Student: The target is tRNA(adenine(34)) deaminase from Hymenobacter fodinae: MLHKQRQRYAKPAAKRSYDRVLSLVLPLMQPLGQNLRACPNNRRLGVLRPVNALALRRCLTCPLMPDLSTDAFFLAQCQQLGAQAAEQGESPVGAMVVRAGRVLAAATEATQSMHTITAHAELLALQAAREVLGHPNLSDCTLYSTHEPCVMCAYAIRYHGIGRVVYEQGSPYLGGASASGPILTTTQVPPHWAPPPTVKQWPSADEAAPTSAGQA

The starting nanobody is: QVQLVESGGGLVQAGGSLRLSCAASGLTYVPLASGWFRQAPGKEREFVAAIFLDGSTFYADSVKGRFTISRDNSKNTQYLQMNSLKPEDTAVYYCAASLVEVAYLPEGYNYWGQGTQVTVSS

Predicted structure:
């Protein structure tokens, strides 16, 4: 046990927290005979109390289910992050990377506070998500942003192999999906790159349909 | 550099209320969990409350119904409203933040404040 701690303290902060939580919870789960990788909701292991075996059993025995969280839910959180950025004098952009219905990473625009034009919310969220997962492929992740990713962020999205992009407000200039030769969707990339992500501007036609206010 | 700064501690009579605040600065990423812990003299640090970025909240049984954690993402600040205070609530209160979703485990928190004293007299 003591010999394992040195390696974990050397890892990036986000990954160190995740590995530490796993190392504390996994021994408690071994009597249940379950593999954590089989449960799509295992990202919330840090909420389980060590003495609550019923909560652990519920997580370990849950069926593998599709994520039921909606694009609207995650975009609303991104909008709150955008408001945070604006309060700090930044562009009102918030972004997050989601995997299996759980947020892996979230970030706000920080170009002013970090004194660099590359500190876009999308790039920061992608970098953090890579550190949490510890491998280069984000193909099972969705990137949410309050705004259409620009050409710079679109390149990073493609390079990380993100499987799905959802944004709310389009960009009038240099948009990754709307500009001529759109980087988010082009097939003119090196052959070893992942396929382009699916791209959605929220709301879609189905989500924009009139709500039935009389049903509430 | 990351800093968490608590404020709002002090001396209060039993049955009274206090509101603790914790302001975060210098974070490169948005924390996925924000928490409060406390430590009384001679005791181990114990969990008080946590809130996730998605608004999910978690409380120690000893404070449930009396304490409320909240988070203002637009101001990068978290709060702990403490009502119906008891002498056993006397402790140094620490705010904490994590880059992953963790509630109860102090080892999962990346950043810690310096602490603010709360004293509840009978």
């Amino acid at each position: 046990m003591l010999h394992k701690q040195r390696q974990r303290y050397a890892k990036p902060a986000a990954k160190r927290s995740y590995d530490r939580v796993l190392s504390l919870v996994l021994p408690l789960m071994q009597p249940l005979g379950q593999n954590l990788r089989a449960c799509p909701n295992n990202r919330r292991l840090g909420v389980l109390r060590p003495v609550n075996a019923l909560a652990l059993r519920r997580c370990l025995t849950c069926p593998l289910m599709p994520d039921l969280s909606t694009d609207a839910f995650f975009l609303a959180q991104c909008q709150q992050l955008g408001a945070q950025a604006a309060e700090q004098g930044e562009s009102p952009v918030g972004a997050m990377v989601v995997r299996a219905g759980r947020v892996l990473a979230a970030a706000t625009e920080a170009t002013q506070s970090m004194h660099t034009i590359t500190a876009h919310a999308e790039l920061l969220a992608l970098q953090a998500a890579r550190e949490v997962l510890g491998h280069p492929n984000l193909s099972d992740c969705t990137l949410y942003s309050t705004h259409e990713p620009c050409v710079m962020c679109a390149y990073a999205i493609r390079y990380h192999g993100i499987g799905r992009v959802v944004y709310e407000q389009g960009s009038p200039y240099l948009g990754g999906a709307s500009a001529s030769g759109p980087i988010l969707t082009t097939t003119q990339v090196p052959p070893h790159w992942a396929p382009p992500p699916t791209v959605k501007q929220w709301p879609s036609a189905d989500e924009a349909a009139p709500t039935s206010a009389g049903q509430a | 550099q990351v800093q968490l700064v608590e404020s709002g501690g002090g001396l209060v009579q039993a049955g009274g209320s206090l509101r603790l605040s914790c302001a975060a600065s210098g974070l490169t990423y948005v924390p996925l969990a924000s928490g409060w812990f406390r430590q009384a003299p001679g005791k181990e640090r114990e969990f008080v409350a946590a809130i996730f970025l998605d608004g999910s909240t978690f409380y120690a049984d000893s404070v449930k119904g009396r304490f409320t954690i909240s988070r203002d993402n637009s101001k990068n600040t978290q709060y702990l409203q403490m009502n119906s205070l008891k002498p056993e609530d006397t402790a140094v209160y620490y705010c904490a933040a994590s880059l992953v979703e963790v509630a109860y485990l102090p080892e999962g928190y990346n950043y810690w404040g310096q602490g603010t004293q709360v004293t509840v007299s009978s």

Tutor: Every structure and binding change here is a computer prediction, not a lab measurement.

Student: Numbering each chain sequentially, would F52L in the binder's CDR2 strengthen its grip?

Tutor: No, predicted binding stays roughly where it is. F52 rests against target R44 and V47, while leucine keeps only V47. Binder L99 also leaves target A13. The aromatic ring seems dispensable, but the starting design remains the current lead.

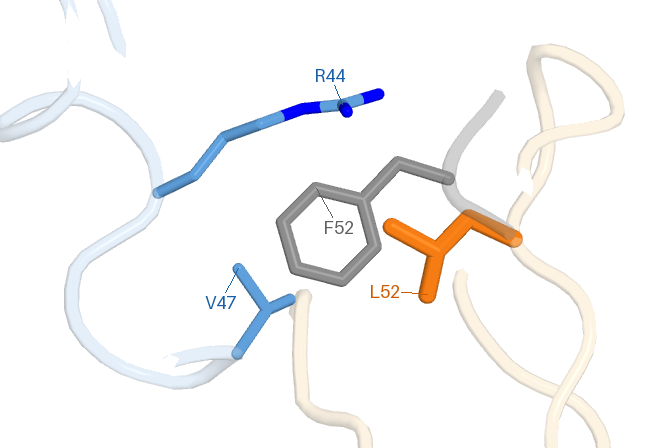
F52L beside target R44 and V47, with the old side chain gray, the new one orange and target residues blue. In every panel, a dashed line is a polar contact in that particular model; only those that persist from model to model count as bonds in the text.

Student: Does Y29Q in CDR1, with Y111D in CDR3, weaken binding?

Tutor: Yes, sharply, in the prediction, and the candidate has no reliable placement. Y29 lies against L124 and A128 on a target helix, whereas Y111 only grazes target A13. Losing the ring at 29 is a plausible cause, but the swaps aren't separated.

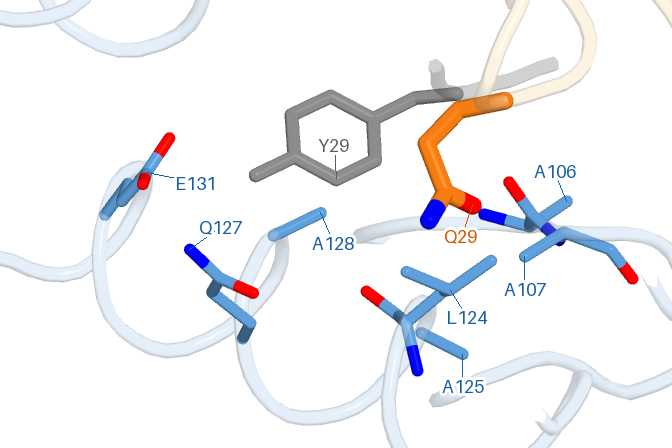
Y29Q laid onto the earlier pose, near target L124, Q127 and A128.

Student: What's the binding outcome of V102T in CDR3?

Tutor: A large predicted reduction, with no dependable pose. V102 packs against target V21. Threonine has a similar shape but replaces a methyl with a hydroxyl, which may suit that greasy contact poorly in this arrangement.

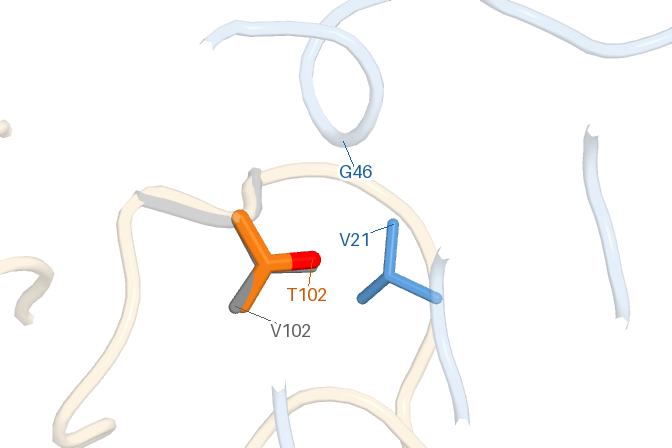
V102T laid onto the earlier pose, near target V21 and G46.

Student: Would F58Y in CDR2 tighten the grip?

Tutor: No, computed binding holds about level. Either ring leans on target V47, so the hydroxyl appears to add little. The binder shifts and its T28 meets target M114, but the current lead stays.

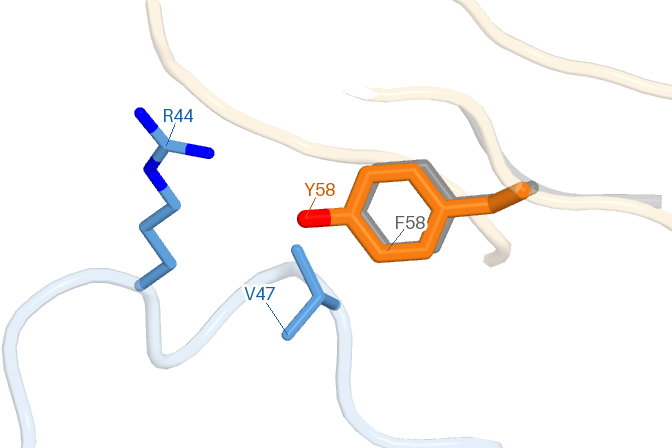
F58Y beside target R44 and V47.

Student: Does Y104L in CDR3 weaken binding?

Tutor: Yes, it is predicted to be much weaker, without a trustworthy pose. Y104 spreads across target V47, L48 and R49. Leucine is still hydrophobic, but perhaps cannot cover that stretch as a broad ring does.

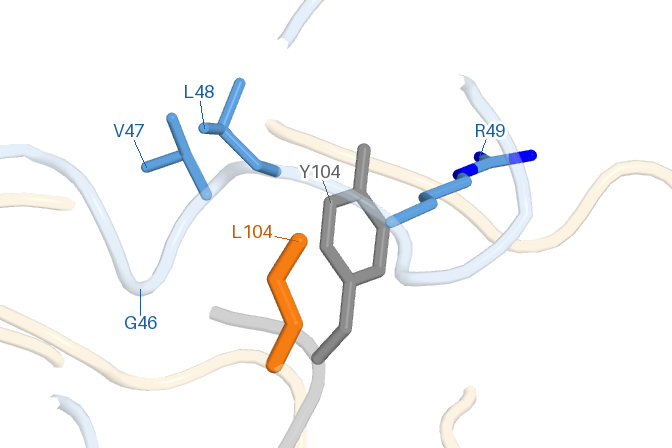
Y104L laid onto the earlier pose, near target V47, L48 and R49.

Student: What comes of S34R in CDR1?

Tutor: A predicted improvement, making this the current lead. Neither serine nor arginine keeps a steady target contact, so the effect looks indirect. As the binder repositions, its Y29 gains target Q127, L32 gains target A105, and framework S74 hydrogen-bonds to target E87. Binder D61 loses its salt bridge to target R49, and L99 leaves target A13 and A14.

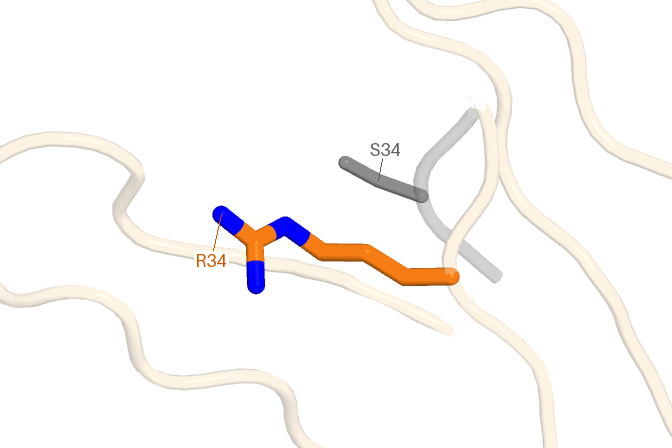
S34R, with no target residue close enough to draw.

Student: Would T28K in CDR1, together with V102T, strengthen the grip?

Tutor: Yes, the model favors the pair, and both carry forward. The pose moves again. T28 only brushes target M114 and L124, while K28 packs against M114, plausibly using lysine's long hydrocarbon stem. V102 by now just skims target L45, and T102 has no stable partner. That may be why threonine is tolerated here, though neither swap can take sole credit.

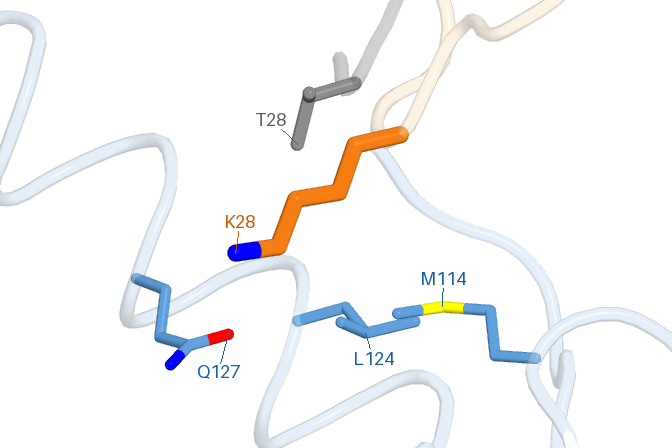
T28K near target M114, L124 and Q127.

Student: Does D54P in CDR2, with Y104H, weaken binding?

Tutor: Yes, predicted binding falls steeply, and no convincing pose emerges. D54 lightly touches target F73 and Q77, and Y104 no longer has a consistent contact. Proline could distort CDR2, or histidine could unsettle CDR3, but the contacts don't decide it.

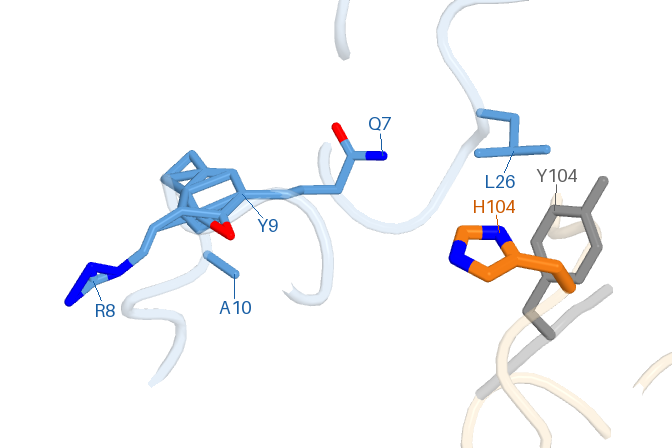
Y104H with target Q7, R8, Y9, A10 and L26.

Student: What does F58Y do on the current lead?

Tutor: No meaningful shift in predicted binding, so it isn't kept. F58 has no lasting contact, while Y58 reaches target V47 in an altered pose. Binder F52 regains target R44 and V47, and D54 forms a salt bridge with that R44. Extra contacts need not make a better design.

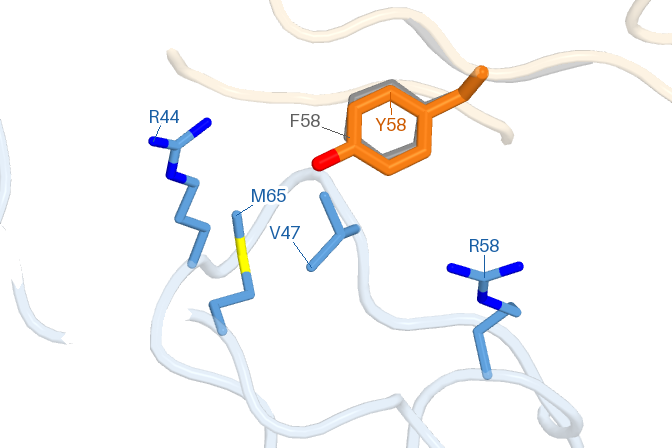
F58Y near target R44 and V47, with the old binder laid onto the new pose.

Student: Would A103M in CDR3 strengthen the grip?

Tutor: No, it weakens the modelled grip. Neither residue holds onto the target. The pose changes, but the contacts leave the loss unexplained.

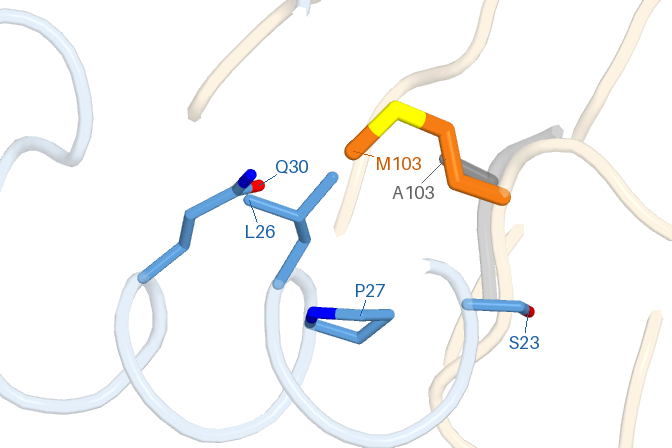
A103M near target S23, L26, P27 and Q30, with the old binder laid onto the new pose.

Student: Does D54Y weaken binding?

Tutor: Yes, severely, by prediction, leaving the placement uncertain. Aspartate sits at the edge of target F73 and Q77. Tyrosine's long, rigid ring may be too bulky for the space beside that helix.

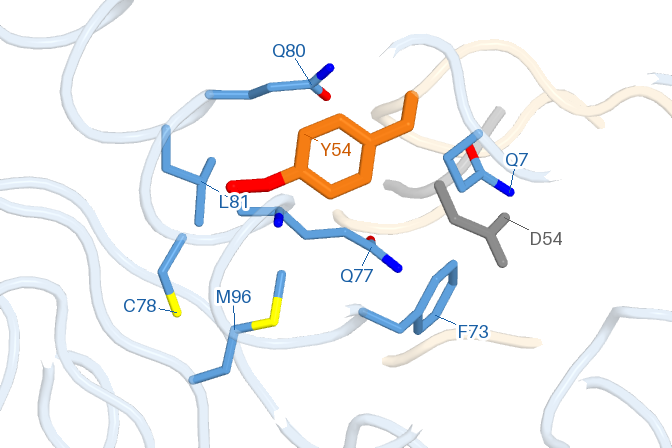
D54Y with target F73, Q77, L81 and M96.

Student: And what's the outcome of D54L?

Tutor: An improvement in computed binding, so it joins the current lead. With an adjustment of the pose, aspartate's glancing touch becomes leucine packing against target F73, Q77 and V103. This largely nonpolar patch seems to prefer a medium-sized hydrophobic side chain to a charge or a large ring.

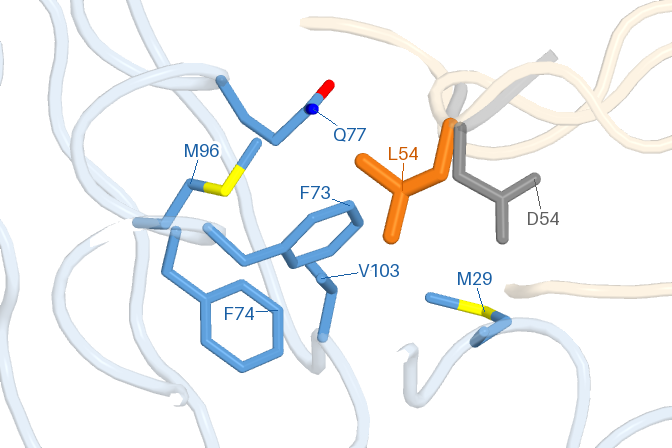
D54L near target F73, Q77 and V103, with the old binder laid onto the new pose.

Student: Would S98A and V100I, both in CDR3, strengthen the grip?

Tutor: No, expected binding is about the same, and neither is retained. Position 98 has no steady partner either way. V100 sits against target V132, and the larger isoleucine also reaches target V21 as the binder moves, without evident benefit.

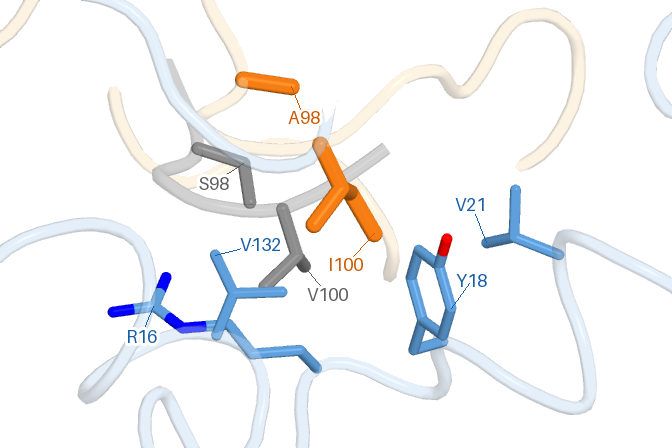
V100I and S98A, with target Y18, V21 and V132.

Student: Does F58Y weaken binding now that L54 is present?

Tutor: No, predicted binding looks unaffected, and F58 stays. The pose shifts, but neither ring settles against the target, consistent with a peripheral position.

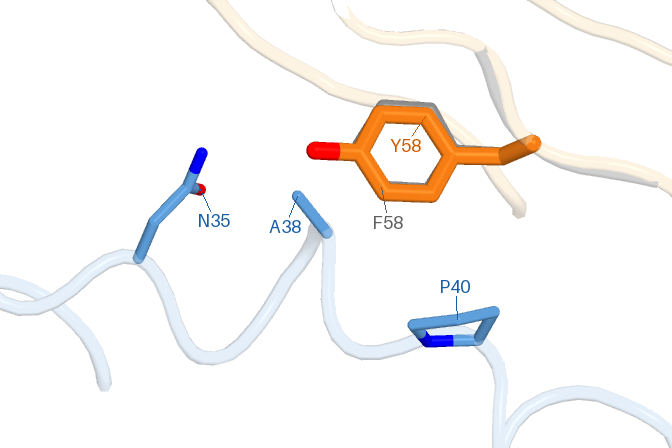
F58Y near target N35, A38 and P40, with the old binder laid onto the new pose.

Student: What's the outcome of V30Y with L32Q in CDR1?

Tutor: A large predicted reduction, with no credible pose. V30 nestles against target L81, A106 and A107, and shares a backbone hydrogen bond with A106. L32 covers V103, L104 and A105 on the same target strand. Tyrosine could crowd that backbone pairing, and glutamine puts a polar amide on a hydrophobic surface. Either or both could be responsible.

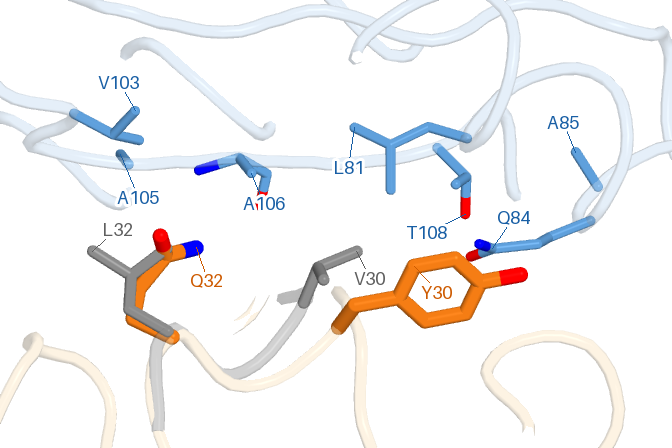
V30Y and L32Q laid onto the earlier pose, near target L81, V103, A105 and A106.

Student: Would V100I alone strengthen the grip?

Tutor: No, modelled binding is roughly unchanged, so valine stays. In a shifted pose, isoleucine trades target V132 for V21, and binder L105 meets target L24. That looks like an even exchange of hydrophobic contacts.

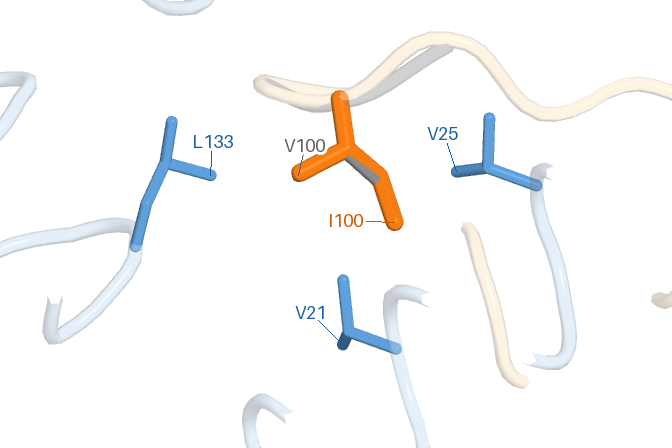
V100I near target V21, V25 and L133, with the old binder laid onto the new pose.

Student: Does L54S with Y104F weaken binding?

Tutor: Yes, greatly, in the prediction, and the pose becomes unreliable. Serine is small and polar, so it probably forfeits leucine's packing on target F73, Q77 and V103. Y104 only grazes target Y18 and D19, but losing its hydroxyl could also contribute.

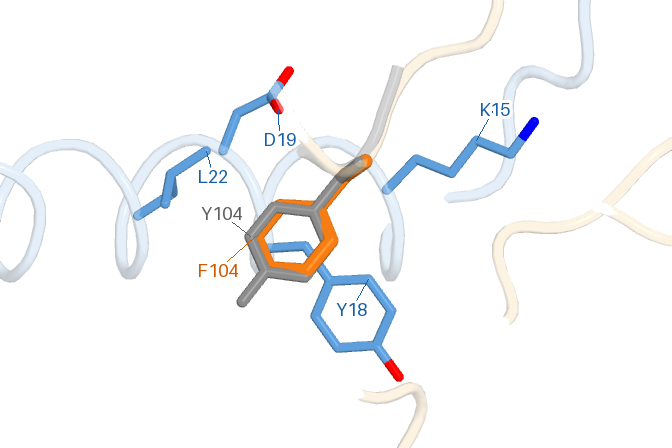
Y104F laid onto the earlier pose, near target Y18 and D19.

Student: Which design is best overall?

Tutor: The one carrying T28K, S34R, D54L and V102T. It is predicted to bind far better than the start, with a moderately confident interface: QVQLVESGGGLVQAGGSLRLSCAASGLKYVPLARGWFRQAPGKEREFVAAIFLLGSTFYADSVKGRFTISRDNSKNTQYLQMNSLKPEDTAVYYCAASLVETAYLPEGYNYWGQGTQVTVSS

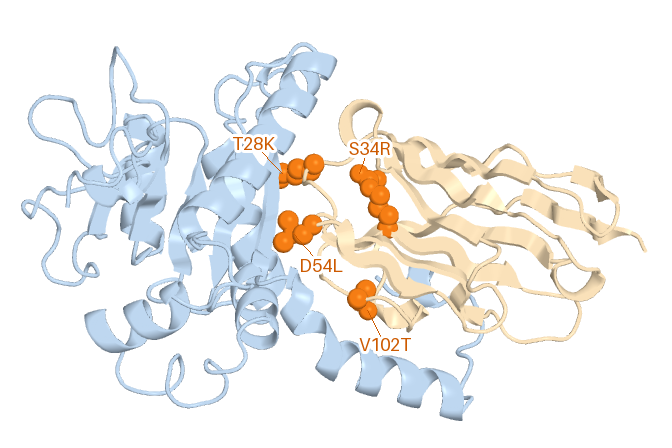
The final complex, with the target pale blue, the binder pale orange and changed side chains as orange spheres.

Student: What does this target want from a binder?

Tutor: The predictions favor CDR1 lying along the target's V103 to A107 strand, with compact V30 pairing backbones with target A106 and hydrophobic L32 beside it. Aromatic Y29 covers target L124, Q127 and A128, while long-chained K28 reaches target M114 and L124. In CDR2, a medium hydrophobe at 54 suits target F73, Q77 and V103.

Around that core, binder V100 meets target V132 and framework F47 meets target Y18. Binder N73 and S74 rest on target Q84, with small, polar S74 hydrogen-bonding to target E87 and Q88. R34 is favored despite lacking a steady contact.

The predictions argue against tyrosine at 54, methionine at 103 and leucine at 104. Polar replacements at 29, 32 and 54, tyrosine at 30, proline at 54 and other rings at 104 also look risky, though those appear only in paired swaps. Adding a hydroxyl at 58 or a methyl at 100 gains nothing clear, and whether 102 tolerates a polar side chain seems to depend on the rest of the design.